# Fitting a nanobody to a mixed surface of helices and loops

A binder that covers oily side chains must also deal with the charges and backbone groups around them, which pay a price if they lose water without gaining a partner. That is the problem at this site on glutamine amidotransferase-like class 1 domain-containing protein 1 from Eucarida, where leucines and prolines lie among acidic and basic residues. The binder is a nanobody of 125 residues.

Target sequence: MAKQSCLIVLSASSLGVSAPSFLQCYKLTQSAFNIEIATPEAAAAVFIDKDDQSTRWLNDIAAKKLLEPHSLSDIQGSQYSCVVIPHSPGASEDLATCEALGNILSQCLAEKKPVCAIGLGVCALLSAVKGNPQQWVFRDIALTGSSLAEVTATSYFASLPLIPGDAILDRAGIFSTGAPTSIHIVVNAGVVTGQNPQSTLSAVQNMILLANQRQSKSK

Starting nanobody: QVQLVESGGGSVQAGGSLRLSCAASGSISKLYGMGWFRQAPGKEREGVAALIVKIGLTYYANSVKGRFTVSLDNAKNTVYLQMNSLKPEDTALYYCAAASKPIRYGILPEDFDYWGQGTQVTVSA

Here is the predicted structure of the unmutated complex.
Amino acid sequence: MAKQSCLIVLSASSLGVSAPSFLQCYKLTQSAFNIEIATPEAAAAVFIDKDDQSTRWLNDIAAKKLLEPHSLSDIQGSQYSCVVIPHSPGASEDLATCEALGNILSQCLAEKKPVCAIGLGVCALLSAVKGNPQQWVFRDIALTGSSLAEVTATSYFASLPLIPGDAILDRAGIFSTGAPTSIHIVVNAGVVTGQNPQSTLSAVQNMILLANQRQSKSK
Amino acid sequence: QVQLVESGGGSVQAGGSLRLSCAASGSISKLYGMGWFRQAPGKEREGVAALIVKIGLTYYANSVKGRFTVSLDNAKNTVYLQMNSLKPEDTALYYCAAASKPIRYGILPEDFDYWGQGTQVTVSA
């Protein structure tokens, strides 16, 4: 039986992608899925928050040509069993307004395929509109993401075009957070969100469980 | 090469309502954002409301949140500012603005590269 594919979506914005969050998402999913990476227009991701472990890992997968992204405009959600969006401040800029990503996410939700997003990566879910907030496909789904307290504590807060809680509540969505840095995930209607990088493990493990349950029930 | 023309300004008593319109030349679907700014005499221009065109997300200054609504009609290439429960402090020259690149949280004038001529709103006590 061929291994199913997991799409990891990365921002290409200079605001960046959390290297530790991406590393965790990749390592947790690679044993169960074939990993494919995509960005807007296949532009290279910019990684932030790098430590020694994530730096060595990024160099290793780049040398193996596993970090080369597909363009989001060249792929369709039907190709994947799940989508994962690591913590990334950049997602608030380029993924939140990426029509191609919105189409992929809308298709995944319609096909009941798990979608997982972490921290500021949750901003990417905002893309799934038809040019009207009333048509936002995640409107009735409970979500979490970076809290205002966590965002205002960052060095990049002044550069962010949007705040996930404000954006979700503005379109009458459902948003919750726990205390800053606490592990907090929300699982609702096949969508798994994590508040912060500390929540990545729990969020991705729950997504994998949902994907496995779906695969078991497809026959 | 976007041109913006505001209309709908005028005088109203406190507690009243006005709707400002901003007609844009060309397709506004190619813009990142559109917004409204205001400038009272002797004060700096300040952001009032903005939206991200592609996803319809709206931002508001704290002083107008709950009272003002920004909206977009793609068919008419027109952005609106519905102003309810007006106060004398809302008296200002109101400008429509558009951005071709991402705008930051906080509705900052330096993020906008196209501007209208302004329309006067006067709110009497």

Every structure and binding outcome here is predicted by computer, and none is measured. Numbering runs sequentially along each chain, without an antibody numbering scheme. A script chooses the replacements, always in the nanobody's binding loops (CDR1, CDR2 and CDR3), and each candidate is built from the best design so far.

## p.Tyr105Phe

The binder's Tyr105, in CDR3, rests on the target's Ile163, hydrogen-bonds to Asp166 and pairs backbone to backbone with Leu160. Phenylalanine removes only its hydroxyl.

Against the starting design, this candidate likely wins on binding, and it is carried forward. Phe105 gives up the Asp166 bond, keeps the other contacts and also packs against the target's Phe157 and Leu160. Freed from satisfying a hydroxyl, the ring probably settles better among these hydrophobic loop and helix residues.

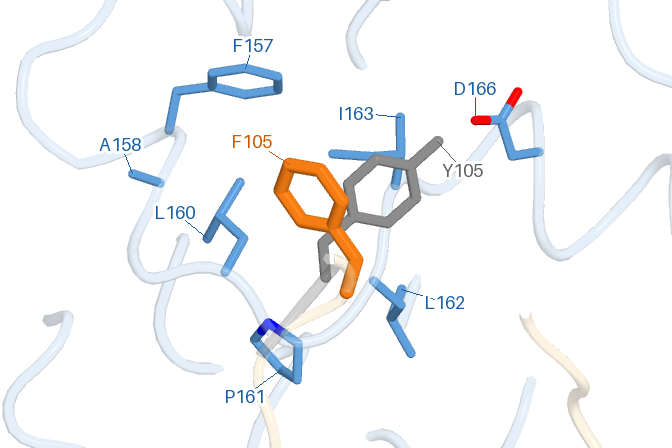
The p.Tyr105Phe replacement near Phe157, Leu160, Ile163 and Asp166, with the old side chain gray, the new one orange and target residues blue. Each close-up shows one of several predicted models, with close polar atoms joined by dashes; the text counts only contacts that most of the models share.

## p.Lys54Arg and p.Leu57Ile

Both positions lie in CDR2. Lys54 only grazes the target's Thr97 and Val129, while Leu57 sits against Leu162 and Ala167.

Predicted binding improves, and both replacements stay. Arg54 hydrogen-bonds to the target backbone at Thr97 and Ser127 and packs on Thr97 and Glu99. Ile57 keeps Ala167 and trades Leu162 for Arg171. Arginine's broad, positive tip suits backbone carbonyls near an acid, but its contribution cannot be separated from isoleucine's.

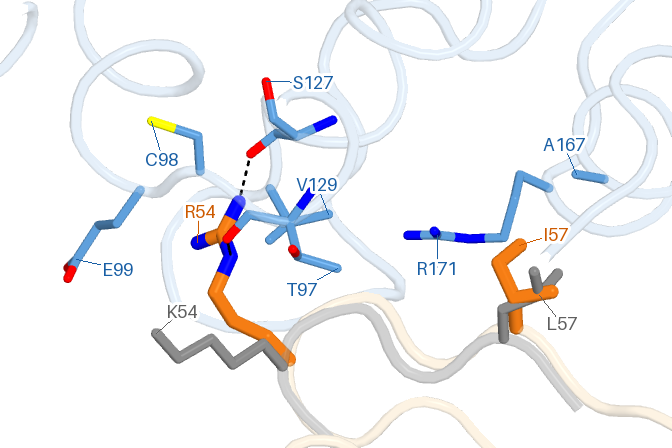
The p.Lys54Arg and p.Leu57Ile replacements with target Thr97, Glu99, Ser127, Ala167 and Arg171.

## p.Ile57Leu, p.Thr58His and p.Ser100Thr

Ile57 touches the target's Ala167 and Arg171, and its neighbor Thr58 now just brushes Asp170. Ser100, in CDR3, has no steady contact.

The predicted consequence is stronger binding, so this becomes the best design so far. His58 packs on the target's Asp170 and hydrogen-bonds to it through both side chain and backbone. Leu57 spans Leu162, Ala167, Asp170 and Arg171, while Thr100 stays uninvolved. The binder's Gly56 gains a backbone bond to Arg171, and Phe105 gains one to Pro161. A closer fit along the Asp170 helix plausibly explains the shared gain.

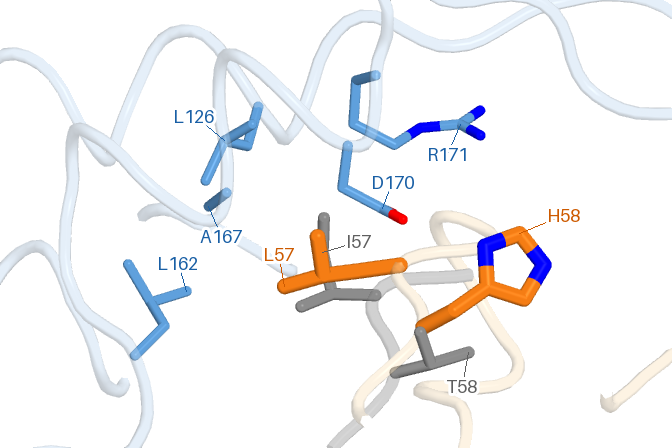
The p.Ile57Leu and p.Thr58His replacements with target Leu162, Ala167, Asp170 and Arg171.

## p.Tyr32Phe, p.Ile55Thr and p.Leu57Val

Tyr32, in CDR1, leans on the target's Thr97. Ile55, in CDR2, covers Thr97, Leu126 and Val129, with its backbone bonded to Arg171. Leu57 lies against Leu162 and the Asp170 helix.

Predicted affinity is severely compromised, and the candidate is dropped. No reliable complex emerges. Shrinking two neighboring aliphatic side chains may leave hydrophobic surface poorly covered, though the missing tyrosine hydroxyl could also matter.

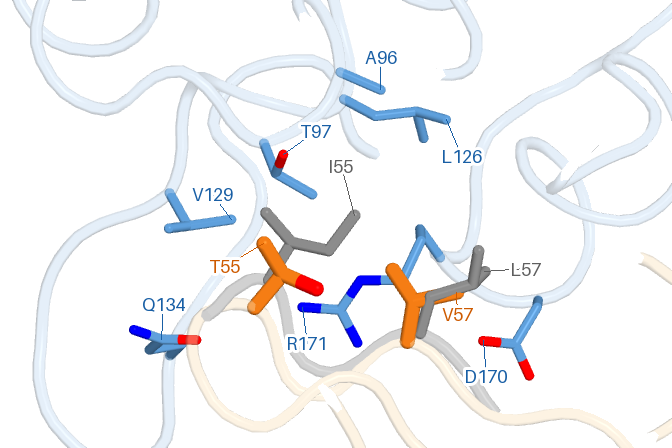
The p.Ile55Thr and p.Leu57Val replacements, laid onto the earlier pose, near target Thr97, Leu126, Val129 and Arg171.

## p.Leu57Ala, p.Pro102Ile and p.Arg104Leu

Alanine trims away most of Leu57, which reaches from the target's Leu162 to Arg171. In CDR3, Pro102 contacts the target's Glu93, and Arg104 contacts Ser159.

Against the best design so far, this candidate likely loses by a wide margin and is set aside. Its position on the target is uncertain. Lost packing at 57, a looser CDR3 and an oily leucine beside a serine are all possible causes.

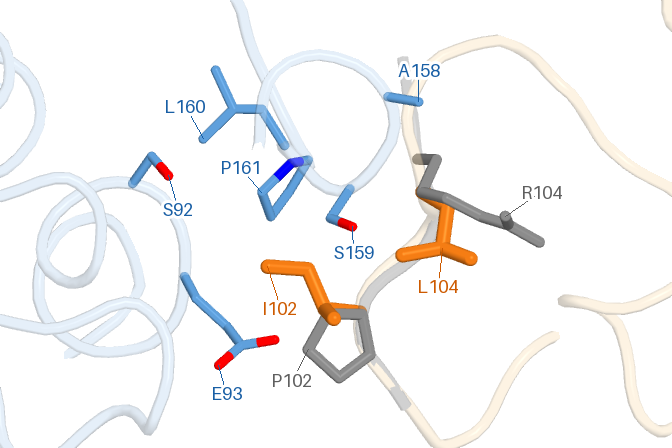
The p.Arg104Leu and p.Pro102Ile replacements, overlaid on the earlier pose, near target Glu93 and Ser159.

## p.Leu57Phe and p.Phe105Thr

Here Leu57, beside the Asp170 helix, grows into a ring. Phe105 loses the ring that packs on the target's Phe157, Leu160 and Ile163, at a position whose backbone bonds to Leu160 and Pro161.

Predicted binding deteriorates sharply, and neither replacement is kept. Thr105 touches only Pro161, without the backbone bonds. Phe57 picks up Asp166 but loses Arg171, as does the binder's Gly56. Threonine seems too small for the hydrophobic patch, and the bulkier residue at 57 may also displace CDR2.

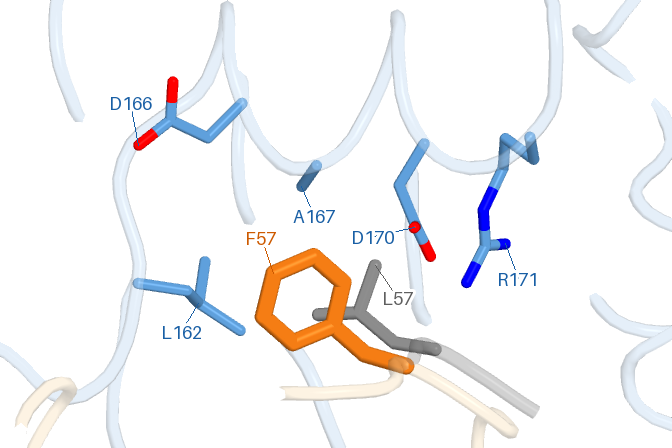
The p.Leu57Phe replacement with target Leu162, Asp166, Ala167, Asp170 and Arg171.

## p.Tyr32Lys, p.His58Thr and p.Phe105Tyr

Tyr32 rests on the target's Thr97, His58 bonds to Asp170, and Phe105 occupies the patch around Leu160.

The expected consequence is much weaker binding, so the best design so far stands. The complex cannot be modelled with confidence. Thr58 and Tyr105 both appear in the starting design, which does have a defined interface, so some suspicion falls on the charged, flexible Lys32.

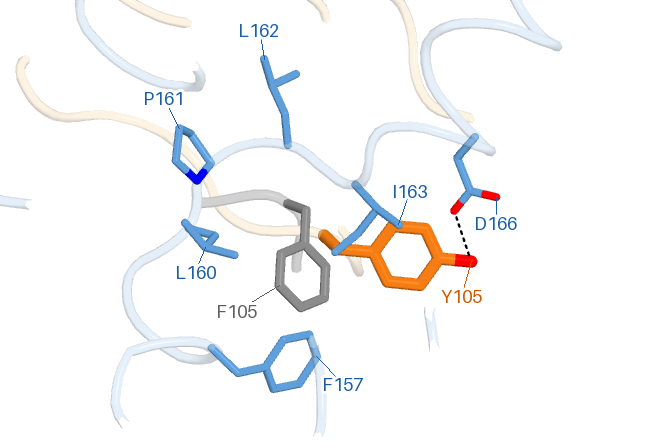
The p.Phe105Tyr replacement among target Phe157, Leu160, Ile163 and Asp166.

## p.His58Lys, p.Ile103Pro and p.Phe105Tyr

His58 engages the target's Asp170. In CDR3, Ile103 lightly touches Pro161, and Phe105 packs on Phe157, Leu160 and Ile163.

Predicted affinity falls steeply, and the candidate is discarded. With no dependable binding geometry, there are no new contacts to read. Proline could bend CDR3 out of register with the target's loop, adding to any cost at 58 and 105.

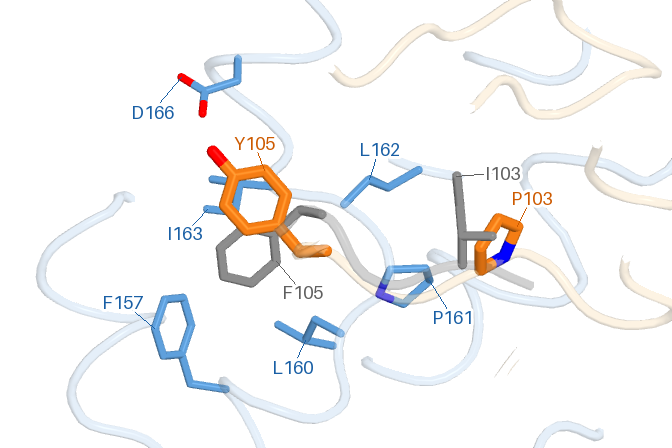
The p.Phe105Tyr and p.Ile103Pro replacements near target Leu160, Pro161 and Ile163.

## p.Pro102Asp

Pro102 packs against Glu93, on a target helix. Aspartate swaps its rigid, neutral ring for a negative charge.

Against the best design so far, this replacement likely loses heavily and is not retained. It is enough by itself to leave the nanobody without a confident placement. Repulsion from Glu93 is a natural explanation, and CDR3 may also need proline's stiffness.

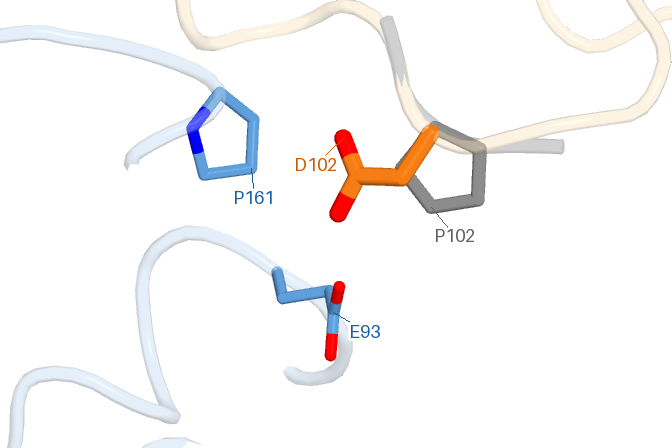
The p.Pro102Asp replacement, laid onto the earlier pose, with target Glu93 and Pro161.

## p.Val53Asn, p.Leu57Ile and p.Phe105Trp

Val53, in CDR2, has no consistent target contact. Leu57 meets the target's Leu162 and the Asp170 helix, and Phe105 sits against Phe157, Leu160 and Ile163.

Modelled binding deteriorates greatly, so nothing carries over. Again no trustworthy complex forms. Isoleucine has already been accommodated at 57, which points toward an oversized tryptophan or an asparagine that unsettles CDR2.

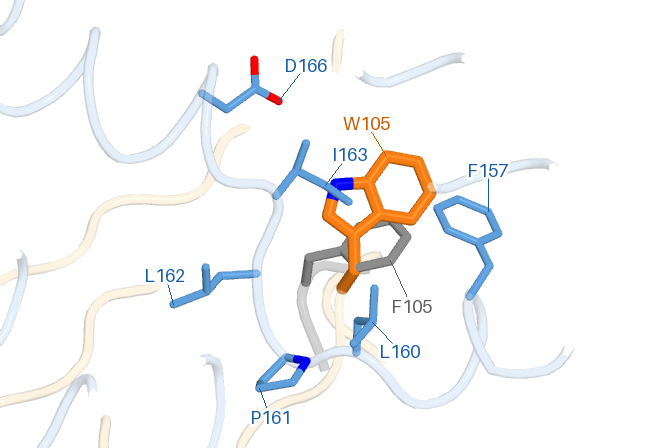
The p.Phe105Trp replacement among target Phe157, Leu160, Pro161 and Ile163.

## p.His58Lys

His58 both packs on and hydrogen-bonds to the target's Asp170. Lysine offers that acid a full positive charge.

The predicted consequence is weaker binding, and histidine stays. Lys58 scarcely reaches Asp170, while the binder's Ile55 loses Leu126 and Gly56 loses its Arg171 bond. Histidine's compact shape apparently matters more than opposite charge. A complex is still predicted, so lysine alone does not account for the earlier collapse alongside Pro103 and Tyr105.

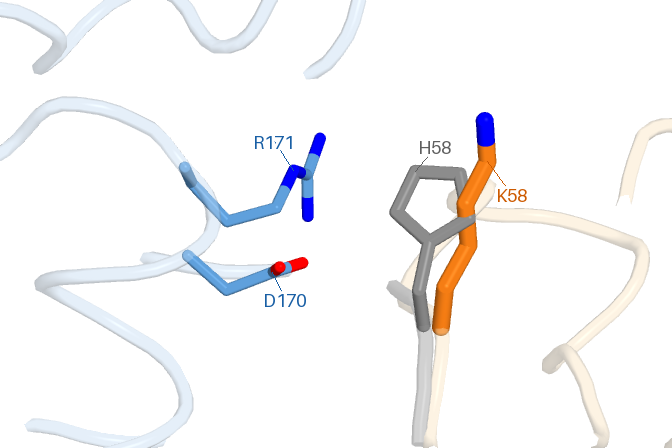
The p.His58Lys replacement with target Asp170 and Arg171.

## p.Gly33Ala, p.Leu57Ile and p.Tyr59Asn

Gly33, in CDR1, makes no lasting contact. Leu57 touches the target's Leu162, Ala167, Asp170 and Arg171, and Tyr59, in CDR2, hydrogen-bonds to the Pro161 backbone.

Predicted affinity improves, and all three replacements are adopted. Ala33 has no steady contact either, Ile57 keeps only Ala167 and Arg171, and Asn59 grazes Pro161. The binder's Ile55 exchanges Val129 for Ala96, and the backbone bonds from Gly56 to Arg171 and from Phe105 to Pro161 disappear. These contacts do not explain the gain.

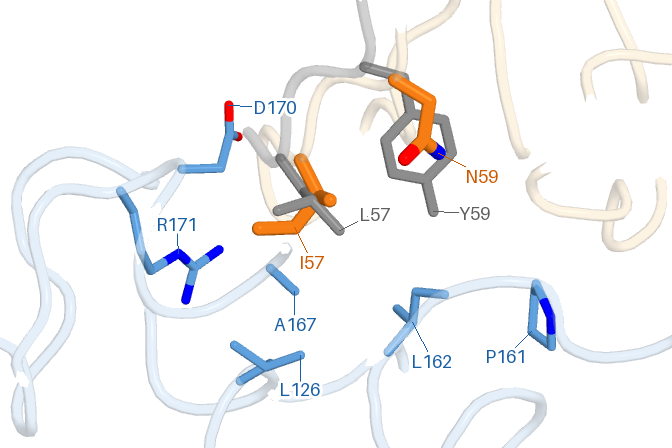
The p.Leu57Ile and p.Tyr59Asn replacements with target Pro161, Leu162, Ala167 and Arg171.

## p.Arg54Lys, p.Ile57Leu and p.Phe105Tyr

Arg54 bonds to the target backbone at Thr97 and Ser127, and Ile57 rests on Ala167 and Arg171. Phe105 now covers Phe157, Ala158, Leu160 and Ile163.

Against the best design so far, this candidate likely loses on binding and is not kept. Lys54 merely skims Thr97 and Val129. Leu57 meets Leu162, Ala167 and Asp170, and Ile55 loses Ala96. Tyr105 regains the Asp166 bond and touches Leu162, but stops packing on Phe157, Ala158 and Leu160. That shift echoes the first candidate in reverse, and the lost arginine bonds probably add to the cost.

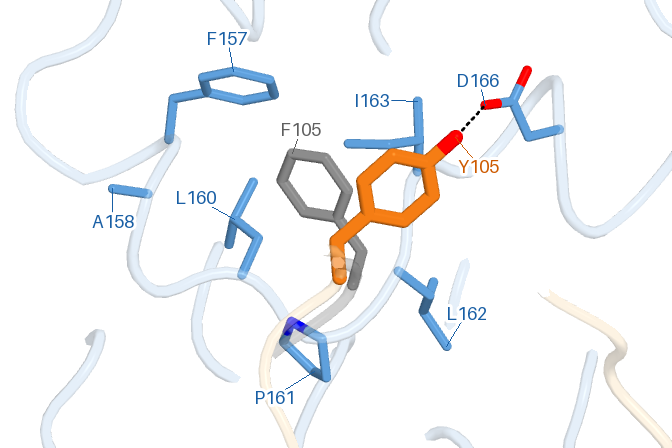
The p.Phe105Tyr replacement with target Phe157, Ala158, Leu160, Ile163 and Asp166.

## p.Tyr32Leu and p.Ile103Leu

Tyr32 packs on the target's Thr97, and Ile103 makes only glancing contact with Pro161.

Predicted binding deteriorates markedly, and the candidate is rejected. No convincing complex is found. Every candidate that replaces Tyr32 fares this way, suggesting that it supports the interface, although it is never changed alone and Leu103 could reshape CDR3.

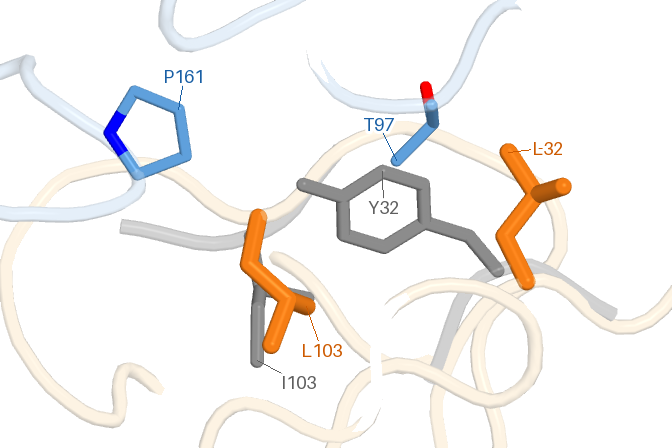
The p.Tyr32Leu and p.Ile103Leu replacements, overlaid on the earlier pose, with target Thr97 and Pro161.

## The resulting design

The best design overall carries p.Gly33Ala, p.Lys54Arg, p.Leu57Ile, p.Thr58His, p.Tyr59Asn, p.Ser100Thr and p.Tyr105Phe. It is predicted to bind far better than the start, with a confidently modelled interface.

Final nanobody: QVQLVESGGGSVQAGGSLRLSCAASGSISKLYAMGWFRQAPGKEREGVAALIVRIGIHNYANSVKGRFTVSLDNAKNTVYLQMNSLKPEDTALYYCAAATKPIRFGILPEDFDYWGQGTQVTVSA

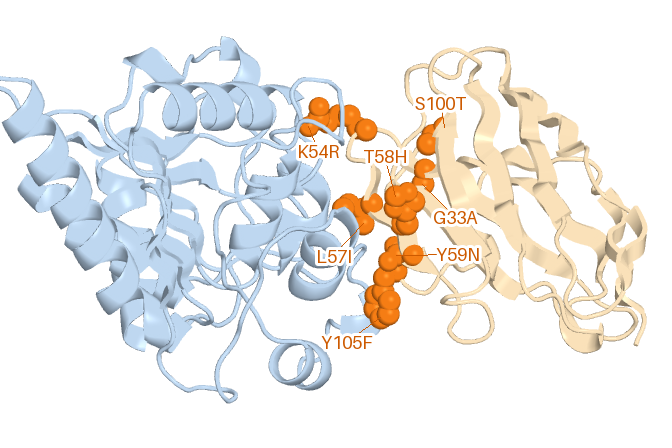
The whole final complex, with the target pale blue, the binder pale orange and side chains that differ from the start as orange spheres.

## What this target wants

In CDR3, the predictions favor a plain aromatic ring at binder position 105, against the target's Phe157, Ala158, Leu160 and Ile163, with its backbone paired to Leu160. Pro102 beside the target's Glu93 and Arg104 on Ser159 complete that loop's contacts.

In CDR2, they favor histidine at 58 for the target's Asp170, and arginine at 54 to reach the backbone of Thr97 and Ser127. Ile55 covers Ala96, Thr97 and Leu126 while its backbone bonds to Arg171. Position 57 suits a medium aliphatic side chain, with both leucine and isoleucine appearing in improved candidates. In CDR1, Tyr32 on the target's Thr97 is worth keeping.

The clearest things to avoid, each computed as a lone change, are aspartate at 102, lysine at 58 and tyrosine in place of Phe105. Smaller side chains at 55 or 57, a ring at 57, and threonine or tryptophan at 105 also look unfavorable, but that evidence comes only from combinations.